Q: The target is a bacterial DUF427 domain-containing protein: MPKAIWNEAILVDSDDTVTVDGDVYFPLESVNSNFLKKSSSTSTSPQKGKAFFYYVVVEDKVNRDAAWYYLDPQIEYGELKNRIAFWKGVELYKDS

The starting binder is a nanobody, numbered sequentially along its chain: QVQLQESGGGLVQAGGSLRLSCAASGSDISDSYLGWYRQAPGKEREFVAGIDSDGDTEYADSVKGRFTISRDNAKNTVYLQMNSLKPEDTAVYYCAVIKFDDSASPNEGVDGKLYWGQGTQVTVSS

The predicted pose of the binder on its target:
């Protein structure tokens, strides 16, 4: 199954993925919340809407705003609703 | 370097309440994510509650509705109000703060660090 991994920690492991504009989005409820902490950062795309962020935290190491997610994306991107994607060195793996 | 000191732990009967405090020194925490974690004997340290700089909160499922995290930025302090305590809540409780290094060079995304307090014992008797 597709996985997102940072510092040897599996942040998410799910077959339920959607790829939009080259970014792989996982179901937000499938993420291992032990490795994510809320960020107050937001970003707004005219096309996709407002994104929220998490820090990725593994042991004592922190990757600021390394995950973004949508709660209420623009209607044309409704498939992104309640999905999360990663950047800043978070690695994506596809098993099998 | 930020230093964190917890207080307010102790022995309490099941159903009781405690309020933990964590005072920070050496750095301002107003812009920081703050958290409470706990560790029971023989178990890994686990997340309990967190609060971001905007005041948005997160809770572990096991404490939702019973525990409340809050912050007082003027006192550089974070609190955990623990109600309806259960024997399963027995642990050493640690406060934590995330700090970022704004001068850090890019290196695969590590630009912050989690700092821990010394811990305070909470014991809930049945």
């Amino acid at each position: 199954m597709p996985k997102a991994i940072w510092n040897e920690a599996i942040l998410v492991d799910s077959d339920d993925t959607v790829t939009v504009d080259g970014d792989v989005y996982f179901p937000l409820e499938s993420v291992n919340s032990n490795f994510l902490k809320k960020s107050s950062s937001t970003s707004t795309s005219p096309q996709k809407g407002k994104a929220f962020f998490y820090y990725v935290v593994v042991e004592d190491k922190v990757n600021r705003d390394a995950a973004w997610y949508y709660l209420d994306p623009q209607i044309e991107y409704g498939e992104l609703k309640n999905r999360i994607a990663f950047w800043k060195g978070v690695e994506l793996y596809k098993d099998s | 370097q930020v230093q964190l000191q917890e207080s307010g732990g102790g022995l309490v009967q099941a159903g009781g309440s405690l309020r933990l405090s964590c005072a920070a020194s050496g750095s301002d925490i107003s812009d920081s994510y703050l958290g409470w974690y706990r560790q029971a004997p023989g178990k890994e340290r686990e997340f309990v509650a967190g609060i971001d700089s905007d005041g948005d909160t997160e809770y572990a499922d096991s404490v939702k509705g019973r525990f409340t995290i809050s912050r007082d930025n003027a006192k550089n302090t974070v609190y955990l109000q623990m109600n309806s305590l259960k024997p399963e809540d027995t642990a050493v409780y640690y406060c934590a703060v995330i700090k970022f290094d704004d001068s850090a060079s890019p290196n695969e995304g590590v630009d912050g660090k989690l700092y821990w307090g010394q811990g305070t014992q909470v014991t809930v008797s049945s």

A: All the structures and outcomes here are computed predictions, not measurements.

Q: How would Phe100 to Leu change the binder's engagement with the target?

A: It is predicted to weaken engagement greatly. Phe100, in CDR3, packs against the target's Tyr55, Val62 and Arg64, and with leucine no reliable pose emerges. Leucine is still hydrophobic, but this patch probably needs the broad, flat face of a ring.

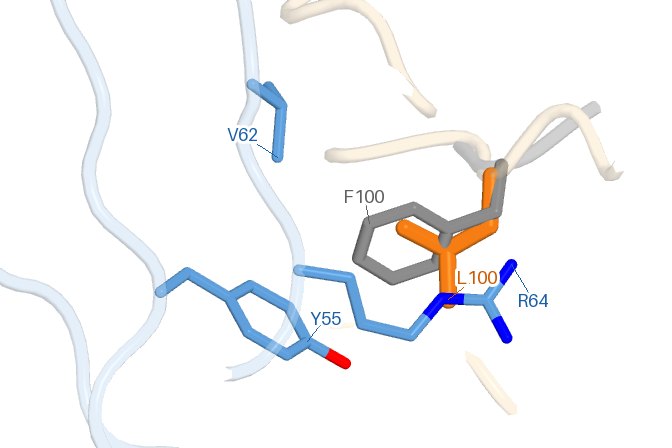
Phe100 to Leu, with the old side chain gray, the new one orange, and the target's Tyr55, Val62 and Arg64 blue. Each close-up shows one of several predicted models, with close polar atoms joined by dashes; the text goes by what most predictions agree on, which may be fewer bonds.

Q: Evaluate Gly112 to Gln: better binder, worse binder, or equivalent?

A: A far worse binder, by prediction. Gly112 in CDR3 hydrogen bonds backbone to backbone with the target's Val62, whereas the variant finds no convincing placement. Such close pairing may leave no room for a side chain.

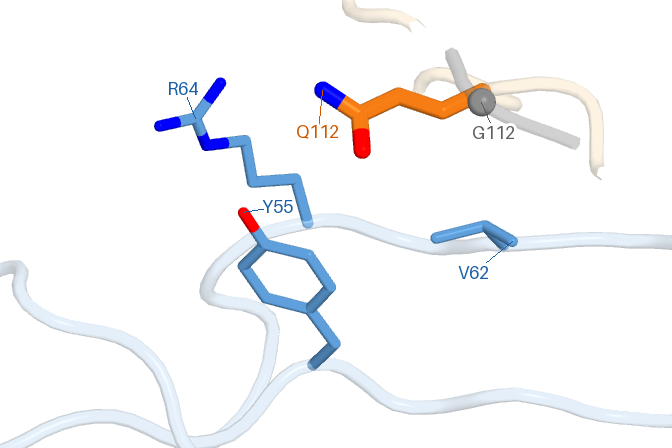
Gly112 to Gln, with the target's Tyr55, Val62 and Arg64.

Q: Quick question: does Val110 to Glu make the binder bind better?

A: Yes, predicted binding goes up, and this variant becomes the baseline. Both side chains at this CDR3 position rest against the target's Trp6 and Lys61. Glutamate may keep the packing through its carbon stem while bringing negative charge near the lysine, though no salt bridge appears.

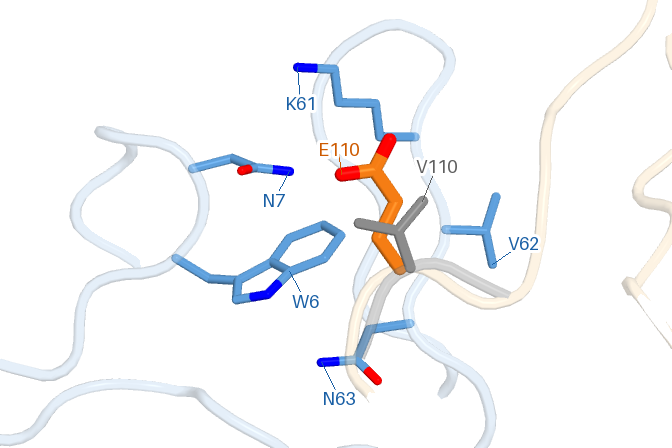
Val110 to Glu, with target residues including Trp6 and Lys61.

Q: Were the binder to carry Tyr33 to Gly and Ser53 to Leu, how would it fare against the baseline?

A: Likely far worse. Tyr33 in CDR1 lies against the target's Lys37, and Ser53 in CDR2 hydrogen bonds to the target's Ser40. With the ring and the serine hydroxyl both gone, the model cannot dock the binder confidently. Either mutation could be responsible.

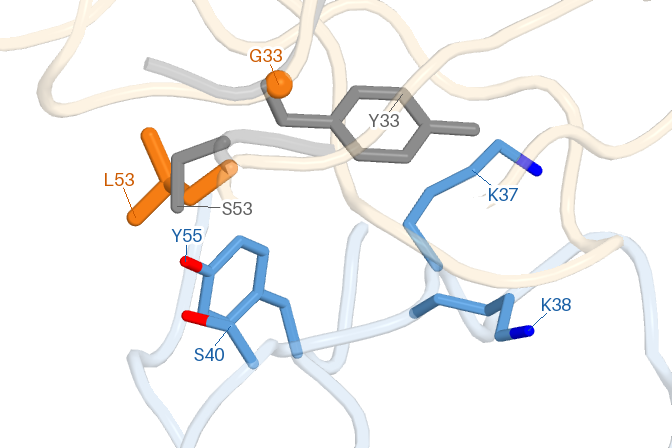
Tyr33 to Gly and Ser53 to Leu, laid onto the baseline's pose, with the target's Lys37, Lys38, Ser40 and Tyr55.

Q: My colleague thinks the Tyr33 to Asn variant binds more poorly than the baseline. Is that true?

A: Yes, it is predicted to bind much more poorly. Asparagine trades packing on the target's Lys37 for a hydrogen bond to the target's Tyr55. The binder's Ile98 picks up contact with Lys37, but its Phe47 loses that contact, and its Ser53 and Trp116 lose their hydrogen bonds to the target's Ser40 and Asp60. Tyrosine's bulk may help seat the whole binder.

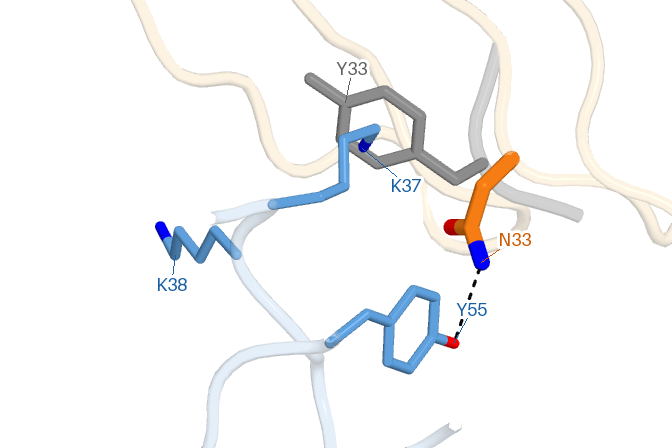
Tyr33 to Asn, with the target's Lys37, Lys38 and Tyr55.

Q: Would Asn107 to Arg tighten or loosen the grip on the target?

A: Neither, in the prediction, so the baseline stays. Asn107 in CDR3 only grazes the target's Trp87 and Lys88, and arginine makes no lasting contact. This position seems to lie at the rim, where a long, charged side chain can point into solvent.

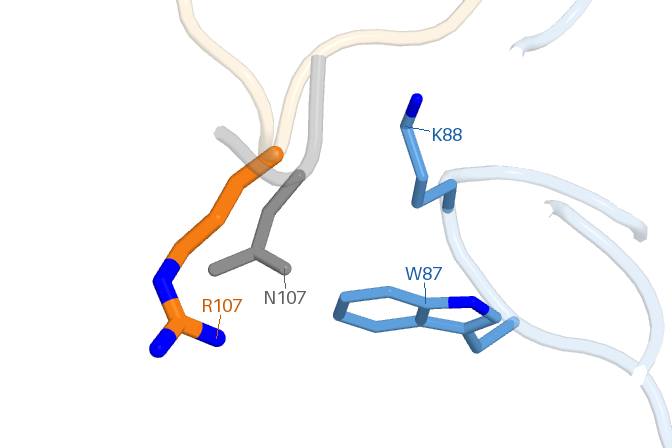
Asn107 to Arg, with the target's Trp87 and Lys88.

Q: How would Ser53 to Thr together with Asn107 to Thr change engagement?

A: The pair is predicted to strengthen it, and both join Glu110 in the baseline. Thr53 keeps serine's hydrogen bond to the target's Ser40, and Thr107 just brushes the target's Lys88. The binder's Trp116 actually loses its hydrogen bond to the target's Asp60. These contacts don't explain the gain, and neither mutation can be credited alone.

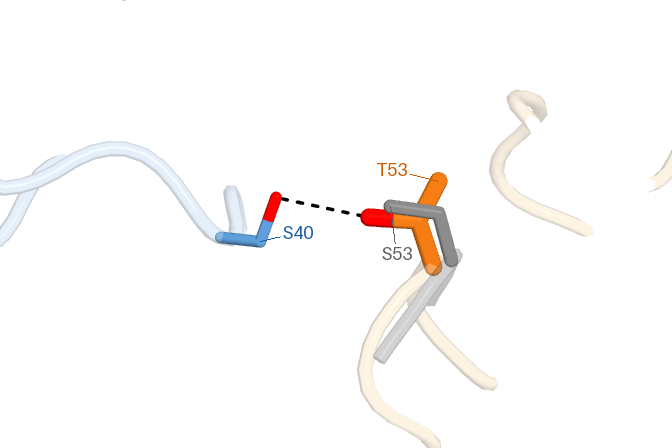
Ser53 to Thr, with the target's Ser40.

Q: Evaluate Phe100 to Met with Thr107 to Phe: better, worse, or equivalent?

A: A much worse binder in the model. Phe100's packing on the target's Tyr55, Val62 and Arg64 and Thr107's light touch on the target's Lys88 give way to an uncertain pose. Losing the ring at 100 is the likelier cause, given the leucine result, but the new ring at 107 could contribute.

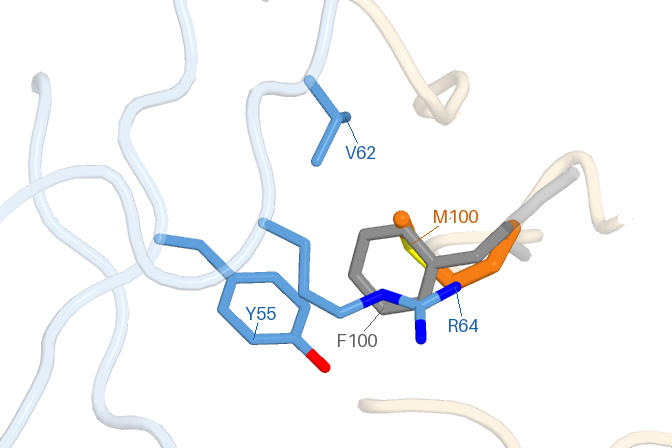
Phe100 to Met, with the target's Tyr55, Val62 and Arg64.

Q: Does Asp52 to Asn improve binding?

A: Yes, modelled binding rises, and Asn52 is carried forward. Asp52 in CDR2 packs on the target's Lys38, while asparagine only skims the target's Lys38, Ser39 and Ser40. The contacts offer no clear reason. Perhaps a neutral amide costs less to shield from water than a charged carboxylate.

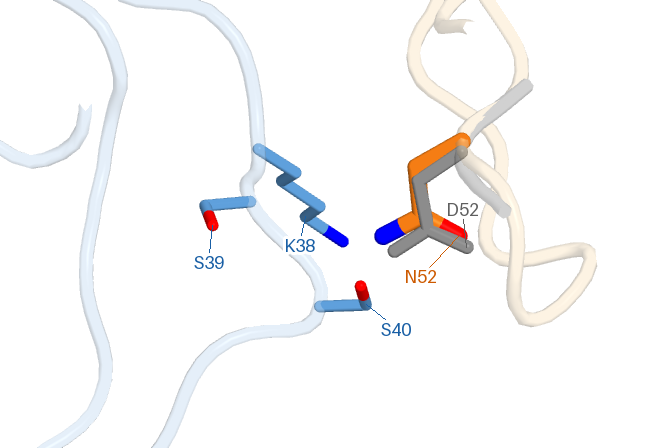
Asp52 to Asn, with the target's Lys38, Ser39 and Ser40.

Q: With Ile98 to Val and Gly112 to Ala, how would the binder fare against the baseline?

A: It is expected to fare far worse. Ile98 in CDR3 packs on the target's Tyr55 and Val62, and Gly112 pairs with the backbone of that same valine. The variant has no dependable pose. Valine may leave a gap, or alanine's methyl may crowd the pairing; this variant cannot separate the two.

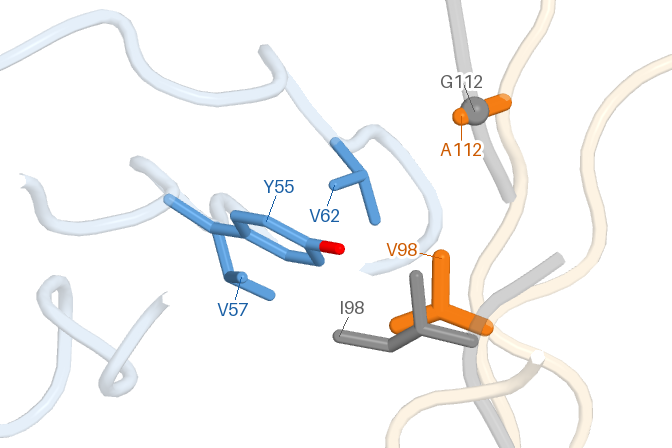
Ile98 to Val and Gly112 to Ala, with the target's Tyr55, Val57 and Val62.

Q: Is my colleague right that Glu58 to Phe binds more poorly than the baseline?

A: Yes, and by a wide margin in the prediction. Glu58 in CDR2 lies along the target's Lys37 and Lys38 and hydrogen bonds to the Lys38 backbone. With phenylalanine, no clear binding mode emerges. A flexible, acidic side chain plausibly suits these lysines better than a bulky, nonpolar ring.

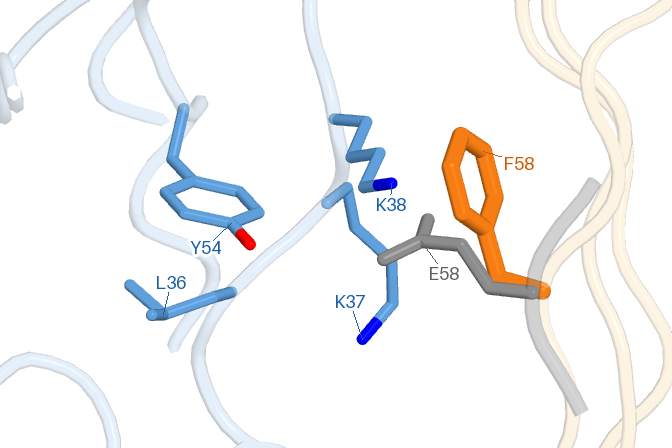
Glu58 to Phe, with the target's Leu36, Lys37, Lys38 and Tyr54.

Q: Would Tyr33 to Ala plus Asp54 to Asn tighten or loosen the grip?

A: They are predicted to loosen it sharply. In the baseline, Tyr33 packs on the target's Lys37 and Tyr55, and Asp54 in CDR2 rests on the target's Ser40. The variant cannot be placed with confidence. Losing tyrosine could be enough, judging by Tyr33 to Asn, so the effect of Asn54 stays unknown.

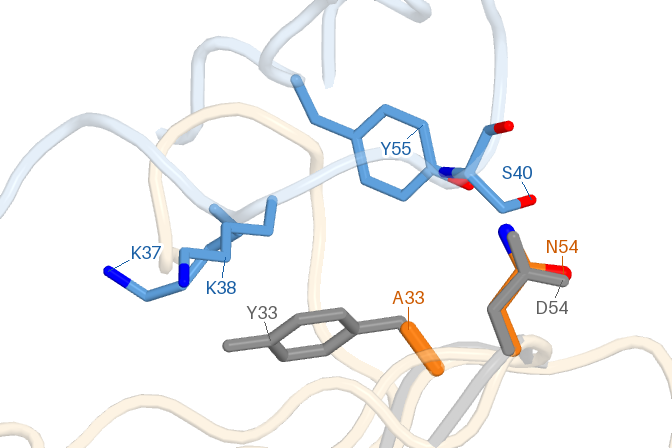
Tyr33 to Ala and Asp54 to Asn, laid onto the baseline's pose, with the target's Lys37, Lys38, Ser40 and Tyr55.

Q: What would Leu114 to Gly do to engagement?

A: It weakens predicted engagement severely. Leu114 in CDR3 packs on the target's Asp60 and hydrogen bonds with it backbone to backbone. Glycine could in principle keep that bond, yet no trustworthy pose results. The leucine side chain probably both supplies packing and steadies the backbone for pairing.

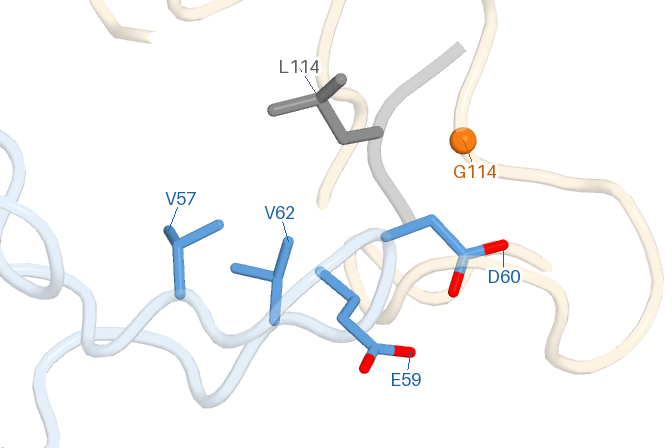
Leu114 to Gly, laid onto the baseline's pose, with the target's Val57, Glu59, Asp60 and Val62.

Q: Evaluate Asn52 to Gly: better, worse, or equivalent?

A: A worse binder, as computed. Asparagine's faint contacts with the target's Lys38, Ser39 and Ser40 disappear, and the binder's Tyr33 stops packing on the target's Tyr55. Asn52 may matter mainly by holding nearby binder residues in place.

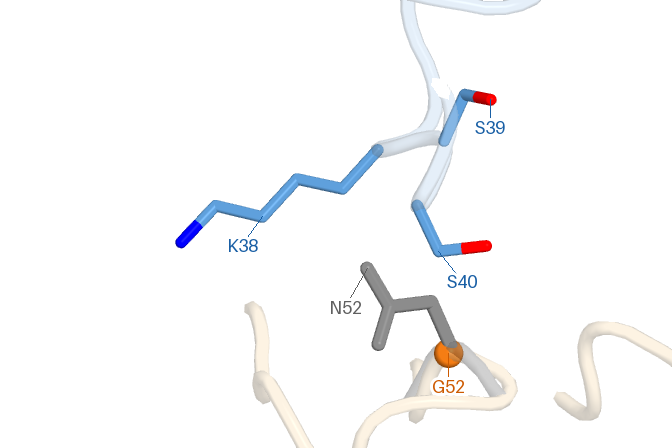
Asn52 to Gly, with the target's Lys38, Ser39 and Ser40.

Q: Does Phe100 to Tyr make it bind better?

A: No, it is predicted to bind far worse. Tyrosine still packs on the target's Tyr55 and Arg64 and adds a hydrogen bond to Tyr55, but it loses the target's Val62. The hydroxyl may shift the ring off that hydrophobic contact. Taken with the leucine result, this suggests the site needs a ring that is also nonpolar.

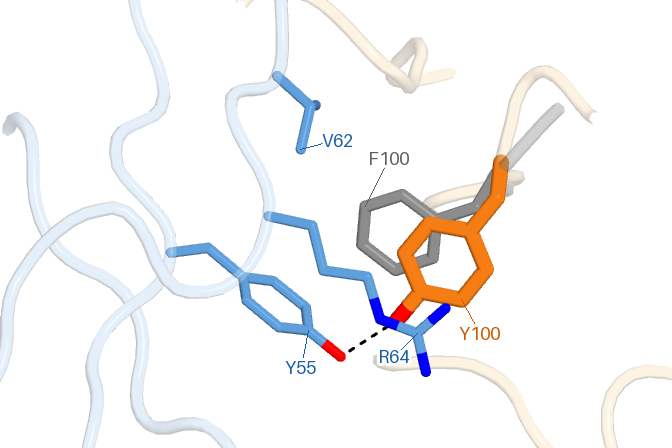
Phe100 to Tyr, with the target's Tyr55, Val62 and Arg64.

Q: Were the binder to carry Gly112 to His, how would it compare with the baseline?

A: Likely far worse. Where glycine pairs with the backbone of the target's Val62, histidine leaves the model unsure how the binder sits. As with glutamine, and the variant containing alanine, the inference is that this spot needs glycine's small size or backbone freedom.

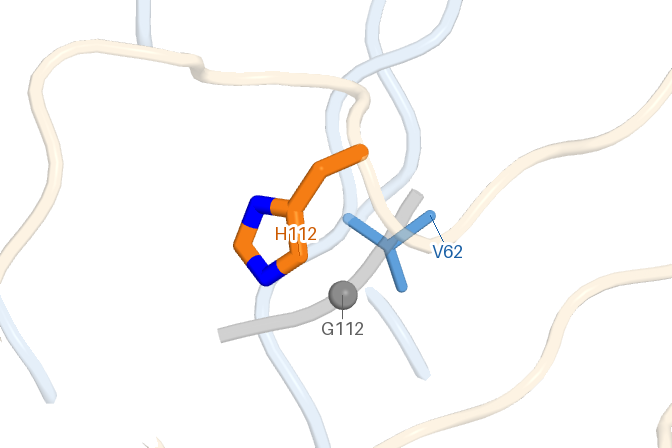
Gly112 to His, laid onto the baseline's pose, with the target's Val62.

Q: My colleague expects Tyr33 to Phe to bind more poorly than the baseline. Is that so?

A: Yes, the prediction is much poorer. Phenylalanine keeps the packing on the target's Lys37 but loses contact with the target's Tyr55. Only the hydroxyl is removed, so the ring alone seems insufficient, although that lost contact doesn't fully explain so large a drop.

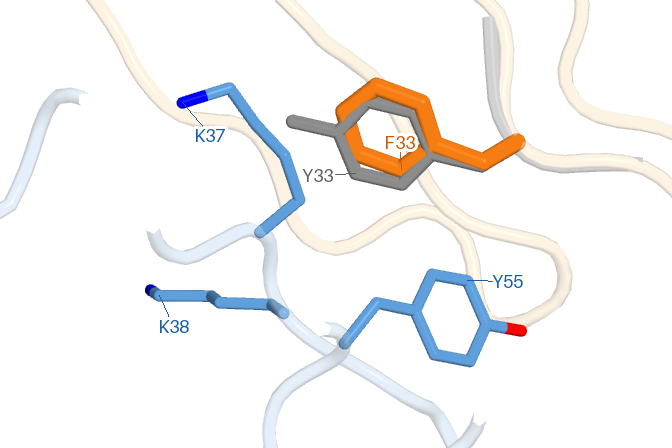
Tyr33 to Phe, with the target's Lys37, Lys38 and Tyr55.

Q: Which design is best overall?

A: The one carrying Asp52 to Asn, Ser53 to Thr, Asn107 to Thr and Val110 to Glu. It is predicted to bind far better than the starting nanobody, with a confidently modelled interface.

Its sequence is: QVQLQESGGGLVQAGGSLRLSCAASGSDISDSYLGWYRQAPGKEREFVAGINTDGDTEYADSVKGRFTISRDNAKNTVYLQMNSLKPEDTAVYYCAVIKFDDSASPTEGEDGKLYWGQGTQVTVSS

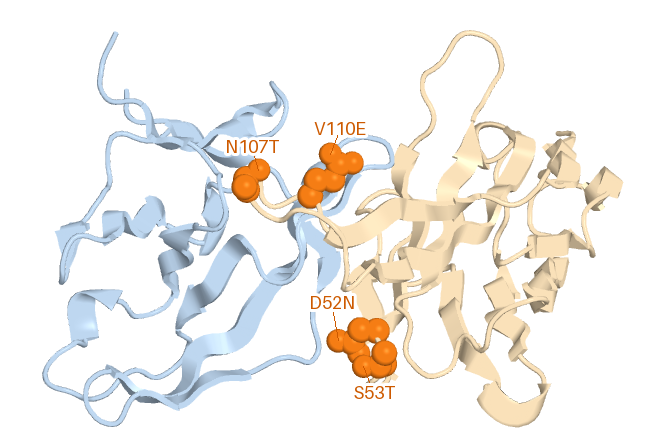
The whole final complex, with the target pale blue, the binder pale orange, and side chains that differ from the start as orange spheres.

Q: What does this target want from a binder?

A: The predictions favor a CDR3 that pairs its backbone with the target's Val62, through Asp111 and Gly112, and with the target's Asp60, through Leu114. Asp111 also forms a salt bridge with the target's Lys88, though it is never varied. Beside that pairing, they favor Phe100 and the hydrophobic Ile98 over the target's Tyr55 and Val62, and an acidic residue at 110 against the target's Trp6 and Lys61.

Around the target's Lys37 and Lys38, they favor tyrosine at binder position 33, hydroxyl included, and glutamate at 58, with framework Phe47 adding packing. Near the target's Ser40, the best design uses small polar side chains: a neutral amide at 52 and a hydroxyl at 53. Position 107 appears more tolerant.

The predictions argue against adding a side chain at 112, stripping one from 52 or 114, putting phenylalanine at 58, or replacing Tyr33 or Phe100 even with a close relative. A new hydrogen bond at either aromatic position does not make up for the packing lost.